# Designing a nanobody against a DUF4258 protein

The target is a DUF4258 domain-containing protein from Caldiarchaeum subterraneum.

Target sequence: MSIVFECRDFVGRRVILWLNNWRHILAKRPWVYEHRAKIIKAVEKPDMVLEGDLGELLAVKWFKGLLEGVYLVVVYRPLNGEGFIVTA

Starting nanobody, numbered sequentially along the chain: QVQLQESGGGLVQPGGSLRLSCSASGSISSLNILGWYRQALGKQRELVANIFNNGKTNYIDSVKGRFTISRDNAKNMVYLQMNSLKPEDTAVYFCNAPYIDRSDRGEMDSYWGQGTQVTVSS

In silico complex, binder last:
């Protein structure tokens, strides 16, 4: 099992993106490939964090740029004081 | 289901002010993000300002210090106060409410208003 990256979320929780989840994200949203750094920024310094129905966290960040699609939502699950990215 | 309706557009002189309003058919307290976009003739629609339910606001550089977004959850209203208007602010302004798809797969969609015309002309 391979790590694509790890970072710390807004409360210092270690958050990991595993290769399997990265492949799943890219299969659905290939454009995300060029925006890995934005995923990290959204997890580390979100504009808002929401809680999903199943206890997942949704890190929402607005990125200055042109028009539609400027919001990034990174979904991750906390597990034993850590977290892993489910999708983006 | 949320319906958004803008009002307050019009013709104004450079340096003038307008206050745009957006009414929502549903409670905006459940809408985590609200925003104003604008589209000038022949250009793509662009974000002007947004406001999050925690009160955080963001503005594009060209309107900072001149425009103020606010929300009144009790009245189900979103406002855009536009001061020191310039001809380049001429556009159709749209109220926008992004929401996250119920699938929790990180997909984001939006409710949109029909737009209100703002014309800044000498």
């Amino acid at each position: 099992m391979s790590i694509v990256f790890e970072c710390r979320d807004f409360v210092g929780r270690r958050v990991i993106l595993w290769l399997n989840n990265w492949r799943h994200i890219l299969a659905k949203r290939p454009w995300v490939y060029e925006h890995r750094a934005k995923i990290i920024k959204a997890v580390e310094k979100p504009d808002m964090v929401l809680e999903g129905d199943l206890g997942e966290l949704l890190a929402v960040k607005w990125f200055k740029g042109l028009l539609e699609g400027v919001y990034l939502v990174v979904v991750y699950r906390p597990l034993n004081g850590e977290g892993f990215i489910v999708t983006a | 289901q949320v319906q958004l309706q803008e009002s307050g557009g019009g013709l104004v002189q450079p340096g003038g002010s307008l206050r745009l309003s957006c009414s929502a058919s549903g409670s905006i307290s459940s809408l985590n993000i609200l925003g104003w976009y604008r589209q000038a003739l022949g250009k793509q629609r662009e974000l002007v300002a947004n406001i999050f339910n925690n009160g955080k606001t963001n503005y594009i550089d060209s309107v900072k210090g001149r425009f103020t977004i606010s929300r009144d959850n009790a009245k189900n209203m979103v406002y855009l106060q536009m001061n020191s208007l310039k001809p380049e602010d001429t556009a159709v302004y749209f109220c926008n409410a992004p929401y996250i798809d119920r699938s929790d797969r990180g997909e984001m969609d939006s409710y949109w208003g029909q737009g209100t015309q703002v014309t800044v002309s000498s």

Every structure and outcome here comes from a computer prediction, and nothing has been measured.

## 1. I33→R

Is the nanobody worse at binding with I33→R in CDR1?

Prediction: Yes, worse. The swap trades a branched hydrophobic side chain for a long, positive one. Neither the starting design nor this mutant settles reliably on the target, so no contact explains the drop. The starting sequence remains the working design.

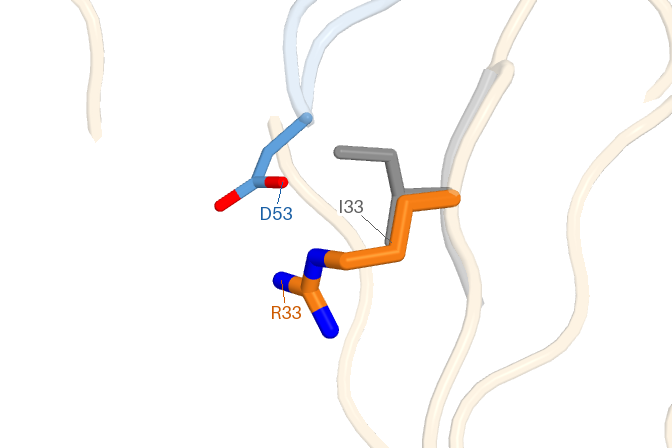
I33→R near target D53, with the old binder laid onto the new pose and the old side chain in gray, the new in orange and target residues in blue. The close-ups each come from a single predicted structure, whose polar contacts are dashed; the description keeps to bonds found in a majority of the models.

## 2. D104→K

Does D104→K, in CDR3, make the nanobody bind more strongly?

Prediction: No, it appears to bind more weakly. Reversing the charge from negative to positive leaves the nanobody's placement uncertain, with no dependable contacts to interpret. D104 stays.

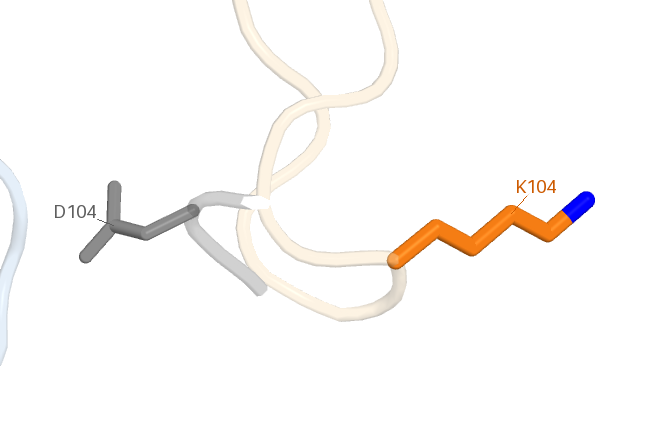
D104→K, with the old binder laid onto the new pose and no target residue close enough to draw.

## 3. K56→N

Is K56→N, in CDR2, favorable or unfavorable for binding?

Prediction: Neither; it looks neutral. The shorter, uncharged asparagine grazes target D47, whereas the working design has no reliable placement to compare. That light touch brings no clear benefit, and the lysine is kept.

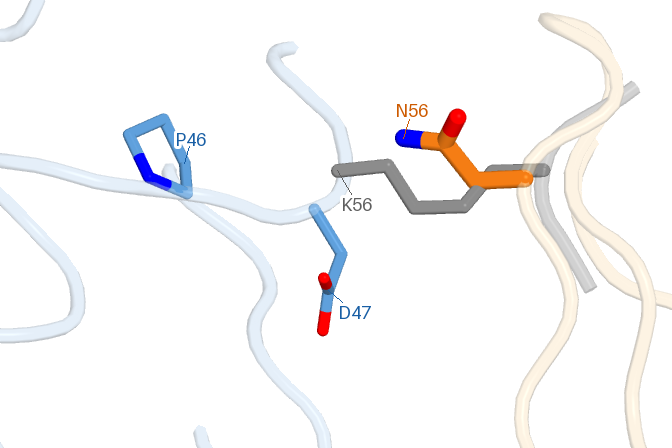
K56→N beside target P46 and D47.

## 4. I100→V

What should we expect I100→V, in CDR3, to do to binding strength?

Prediction: Probably weaken it. Valine keeps isoleucine's branched, greasy character but is a carbon smaller. The extra reach may matter, though with both complexes poorly defined that is only a guess. I100 stays.

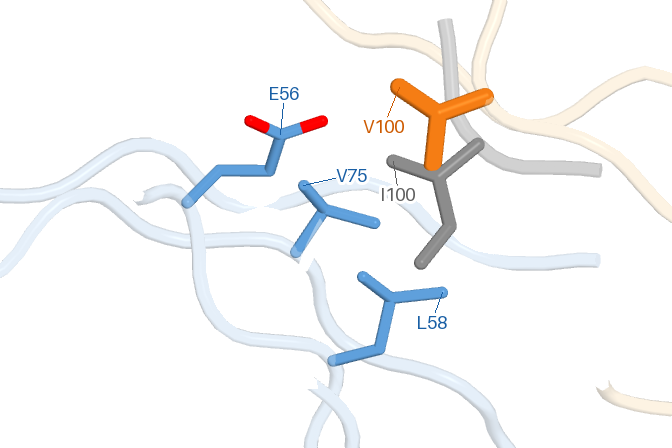
I100→V near target E56, L58 and V75, with the old binder laid onto the new pose.

## 5. I33→T

Does the nanobody keep, gain or lose binding with I33→T in CDR1?

Prediction: It is likely to lose binding. Threonine is branched too, but smaller and polar, and the model again cannot place the nanobody with confidence. Since arginine also fares worse, this position may prefer a hydrophobic side chain. The isoleucine remains.

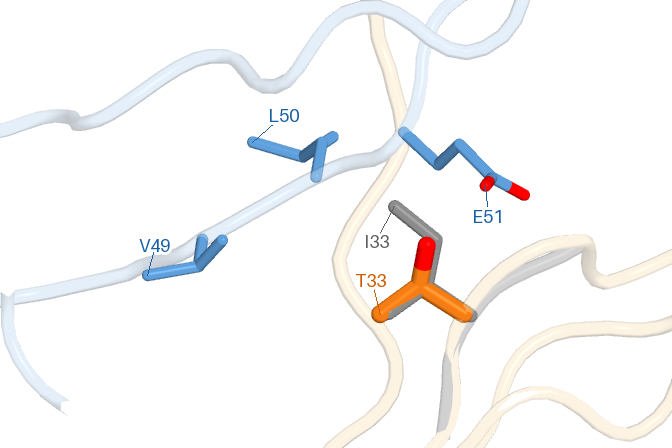
I33→T near target V49, L50 and E51, with the old binder laid onto the new pose.

## 6. N54→R

Is the mutant with N54→R in CDR2 a worse binder than the working design?

Prediction: Yes, worse. A compact, neutral amide gives way to a long, charged side chain. The docking is uncertain before and after, so the contacts offer no reason, and the swap is dropped.

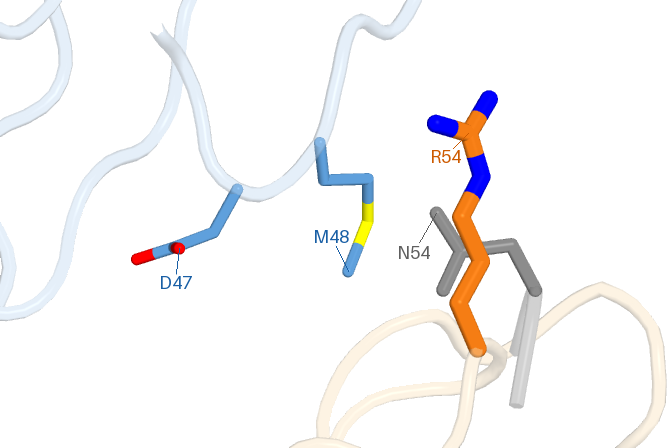
N54→R beside target D47 and M48.

## 7. N53→T

Does N53→T, also in CDR2, give stronger binding?

Prediction: No, binding appears weaker. Both residues are small and polar, though threonine branches closer to the backbone. Neither version has a trustworthy position on the target, leaving the cause open. N53 is retained.

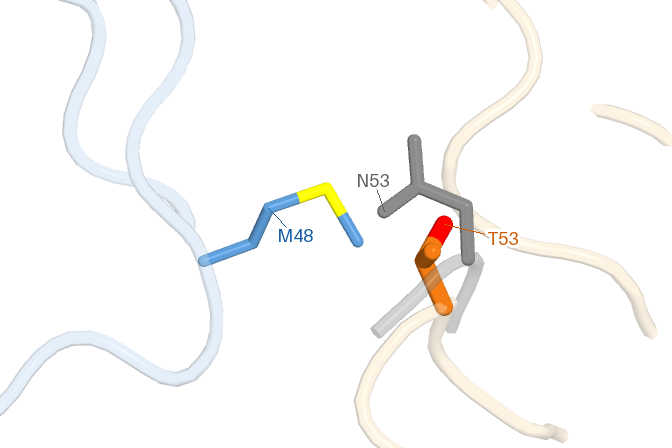
N53→T near target M48.

## 8. F52→V

Does F52→V, in CDR2, help or hurt binding?

Prediction: Neither; it looks neutral. The phenylalanine has no well-defined partners in the working design, while the valine rests against target M48 and L50. A small hydrocarbon suits those nonpolar side chains, but the mutant is no better overall, so F52 stays.

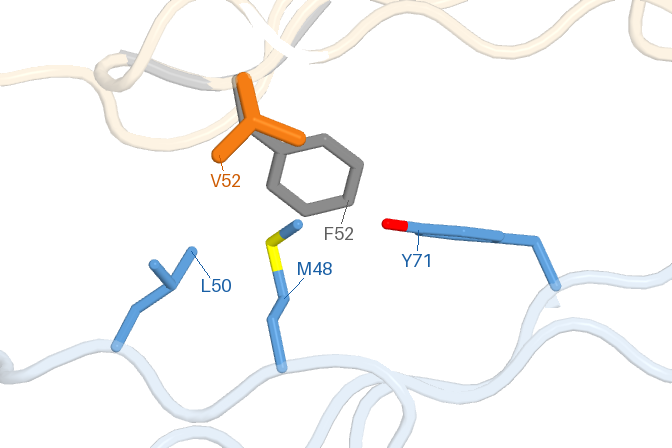
F52→V with target M48, L50 and Y71, the old binder laid onto the new pose.

## 9. D104→G

What does D104→G, in CDR3, do to the strength of binding, if anything?

Prediction: It probably strengthens it. The nanobody now takes up a defined position, and the backbone of its G104 makes a hydrogen bond to target E56.

Removing an aspartate next to a glutamate could relieve repulsion. Yet lysine does worse than aspartate here, so a safer inference is that this spot favors an uncharged residue. The mutant becomes the working design.

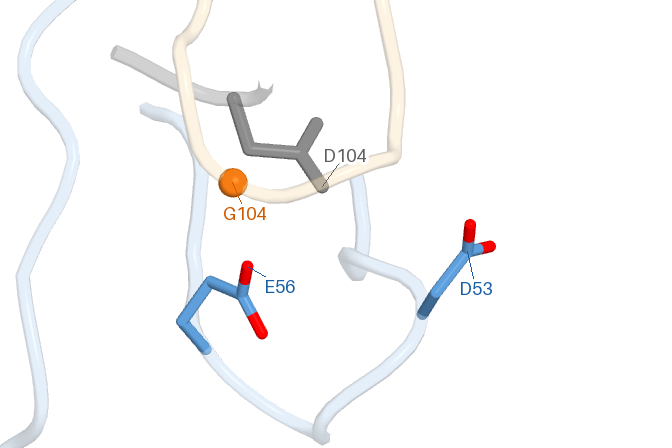
D104→G beside target D53 and E56.

## 10. M108→I

Is binding kept, gained or lost with M108→I in CDR3?

Prediction: It is likely to be kept. Methionine leans on target Y71, and isoleucine holds that contact while also meeting target V73 and A88. Either hydrophobic side chain seems to suit this patch, and the added contacts bring no clear gain. M108 stays.

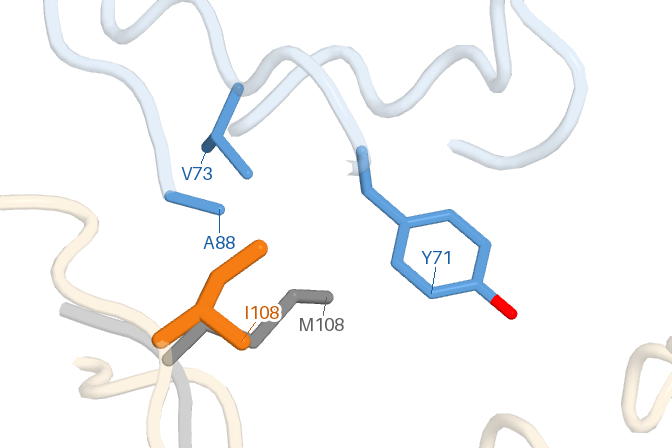
M108→I with target Y71, V73 and A88.

## 11. R105→L

Does R105→L, in CDR3, leave the nanobody worse at binding?

Prediction: Yes, worse. The arginine has no lasting partner on the target, and the leucine only brushes target V75 and T87. These contacts do not account for the decline. The working design keeps R105.

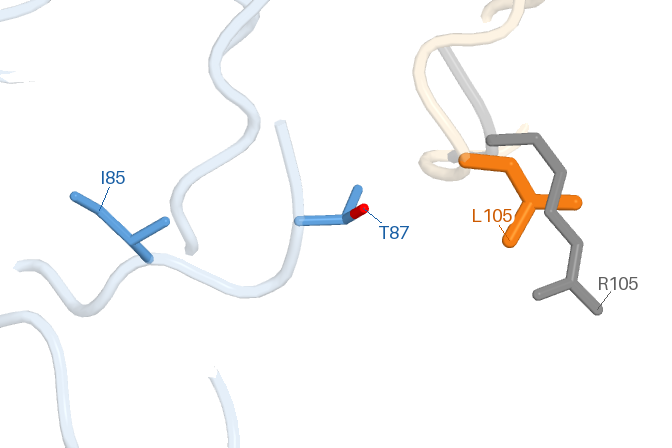
R105→L near target I85 and T87.

## 12. N32→L

Does the mutant with N32→L in CDR1 bind more strongly?

Prediction: No, it appears to bind more weakly. Asparagine lies against target M48 and L50, whereas leucine meets target L50 and L58, and the nanobody shifts. Binder N54 loses its hydrogen bond to the backbone of target D47, binder K56 comes away from that same aspartate, and binder P98 leaves target Y71.

Leucine among leucines looks like a good local match, but it seems to cost the fit elsewhere. The swap is set aside.

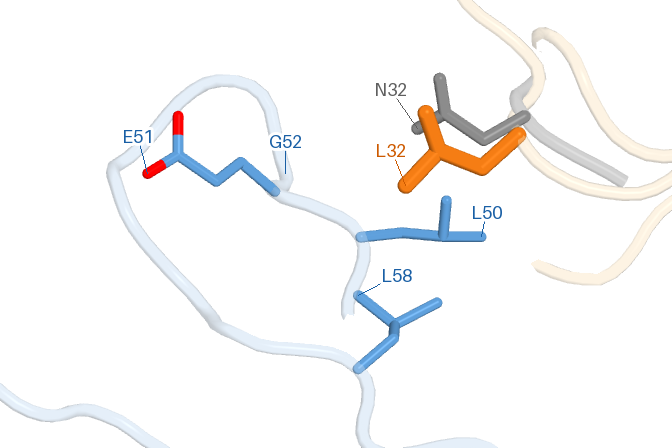
N32→L with target L50, E51, G52 and L58, the old binder laid onto the new pose.

## 13. N58→D

Is N58→D, in CDR2, favorable or unfavorable?

Prediction: Unfavorable. Asparagine sits against target W62, and with aspartate the model no longer finds a dependable placement. The two are nearly the same shape, which points to the charge: a carboxylate may be costly to shield from water beside a tryptophan ring. N58 stays.

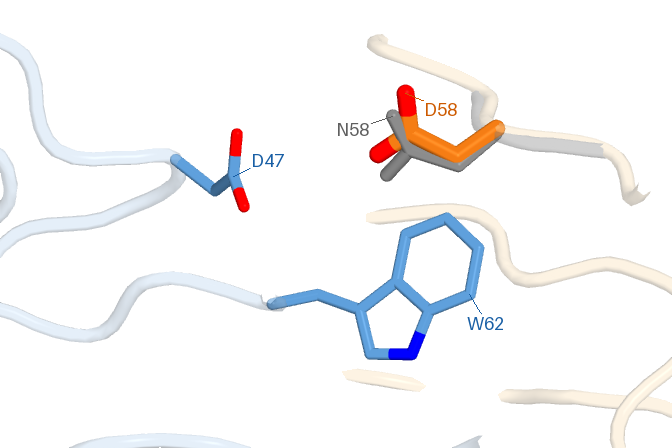
N58→D near target D47 and W62, with the mutant laid onto the earlier design's pose.

## 14. R105→Y

What effect should R105→Y, in CDR3, have on binding?

Prediction: Probably none. Unlike the arginine, tyrosine finds a steady partner, target H24, and the nanobody moves. Binder L47 picks up target V70 and Y71, and binder K56 reaches target M48. Meanwhile binder N32 and I33 leave M48, and binder N50 loses its hydrogen bond to Y71.

The gains and losses may simply cancel. The working design is unchanged.

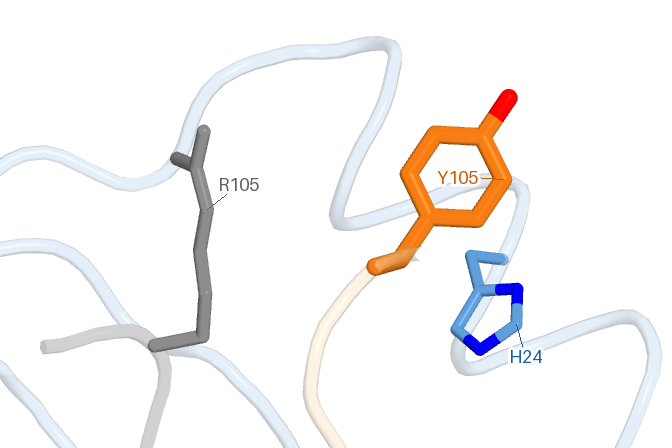
R105→Y beside target H24, with the old binder laid onto the new pose.

## 15. Y59→F

Does the nanobody keep, gain or lose binding with Y59→F in CDR2?

Prediction: It is likely to keep it. Tyrosine skims target W62 and K64, and phenylalanine skims only W62. The hydroxyl that separates the two rings seems to matter little at this edge of the interface. Y59 is retained.

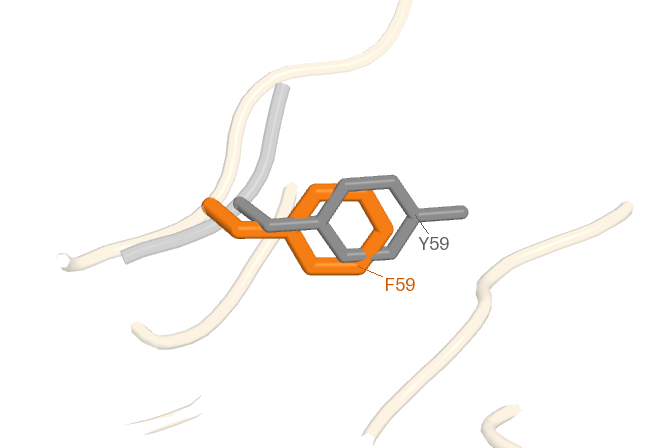
Y59→F, with no target residue close enough to draw.

## 16. G104→Y

Is the mutant with G104→Y in CDR3 worse at binding than the working design?

Prediction: No, they're comparable. The backbone hydrogen bond to target E56 survives, and the new ring lies against target I85. Glycine's small size is therefore unlikely to be essential. Both uncharged residues make the same backbone bond, while neither charged one gives a settled complex. G104 stays.

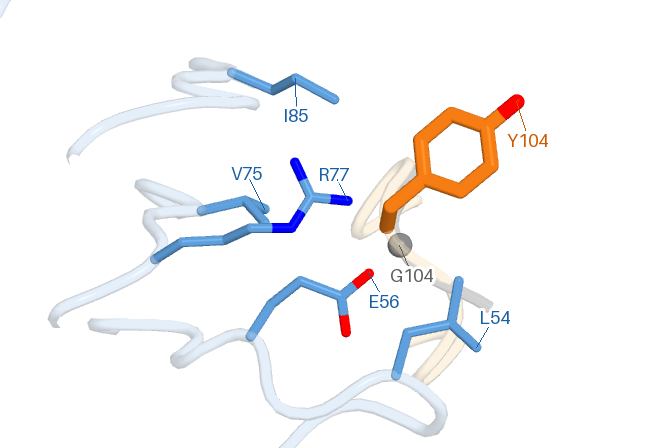
G104→Y among target L54, E56, V75, R77 and I85.

## 17. G106→I

Does G106→I, in CDR3, make binding stronger?

Prediction: No, it appears far weaker. Glycine lightly touches target L58, V73 and V75, and with isoleucine the complex loses its defined arrangement. Those hydrophobic neighbors might seem to invite a greasy side chain, but there may be no room, or the loop may need a bend that only glycine makes easily. G106 is kept.

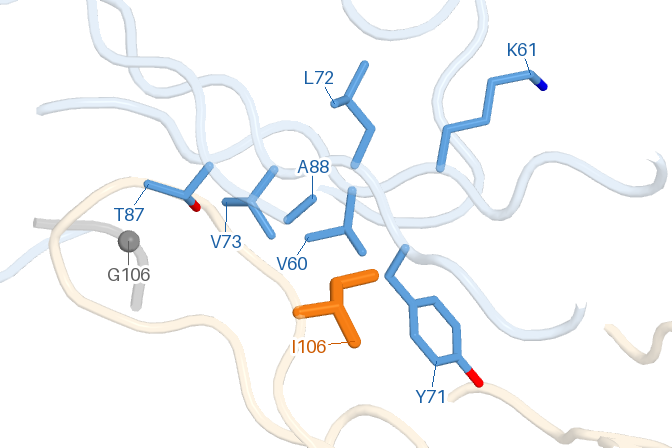
G106→I near target V60, K61, Y71, L72, V73, T87 and A88, with the mutant laid onto the earlier design's pose.

## 18. P98→I

Is P98→I, in CDR3, favorable or unfavorable for binding?

Prediction: Favorable, by a large margin. Proline and isoleucine both press against target Y71, and binder N32 and I33 actually lose their close contact with target M48. The contacts alone do not explain so large a gain.

Isoleucine may cover the tyrosine ring better, or removing proline's backbone constraint may let CDR3 settle more comfortably. The swap joins G104 in the working design.

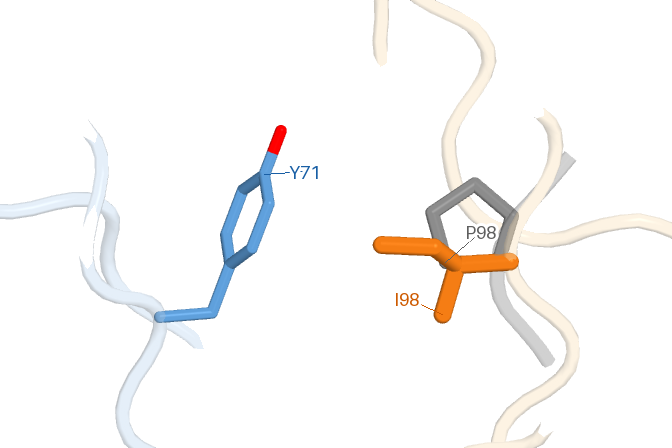
P98→I against target Y71.

## 19. N32→D

What should we expect N32→D, in CDR1, to do to binding strength?

Prediction: Probably strengthen it. Aspartate, like asparagine in the working design, only grazes target M48 and L50. The new contact is elsewhere, between binder R102 and target G52.

The effect may be indirect: aspartate keeps the compact, polar character that leucine lacks, and its charge could help position CDR3. This swap is carried forward.

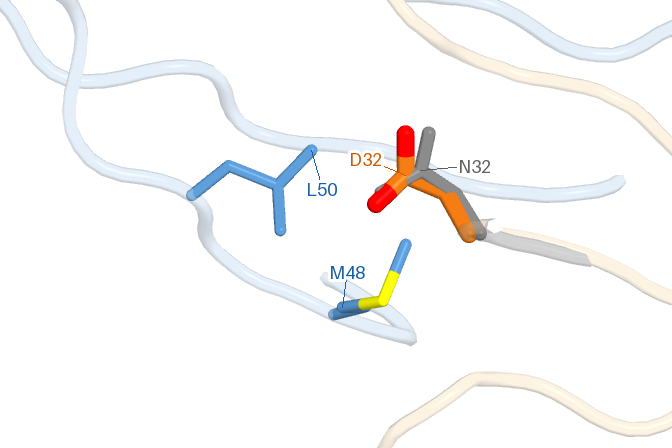
N32→D beside target M48 and L50.

## The final design

The best design overall combines D104→G, P98→I and N32→D. It is predicted to bind far better than the starting nanobody, with moderate confidence in the modelled interface.

Final sequence: QVQLQESGGGLVQPGGSLRLSCSASGSISSLDILGWYRQALGKQRELVANIFNNGKTNYIDSVKGRFTISRDNAKNMVYLQMNSLKPEDTAVYFCNAIYIDRSGRGEMDSYWGQGTQVTVSS

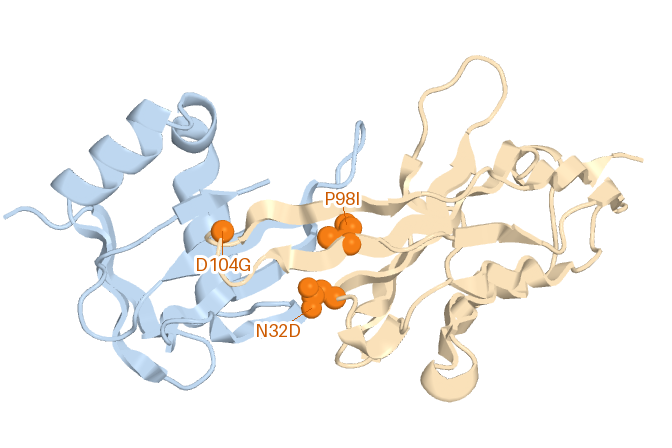
The final complex, with the target in pale blue, the binder in pale orange and the side chains that differ from the start as orange spheres.

## What this target wants from a binder

The predictions favor hydrophobic cover over the target's strands, centered on its Y71. Binder I33, F52, I98 and M108 gather around that ring, and binder N50 makes a hydrogen bond to it. Binder I100 covers target L50, V60 and V73, while binder R102 lies along target L50 and G52. At binder position 98, isoleucine is strongly preferred to proline, and at 108 methionine and isoleucine do about equally well.

Around this patch, the model pairs target D47 with a salt bridge from binder K56 and a hydrogen bond from binder N54 to its backbone. Target W62 is met by binder L47, N58 and I60, all uncharged. Target K64 forms a salt bridge with binder D61, though the binder's own K64 puts a like charge nearby. The framework contacts are untested by any swap.

In the binder's loops, the predictions favor an uncharged residue at 104, whose backbone can bond to target E56, along with glycine at 106 and a compact aspartate at 32. They disfavor bulk at 106 most sharply, and also a negative charge at 58 and leucine at 32 or 105. More tentatively, because those mutants never dock reliably, they argue against polar residues at 33, valine at 100, threonine at 53 and arginine at 54. Extra contacts alone are a poor guide here, so judge each swap by the predicted fit of the whole nanobody.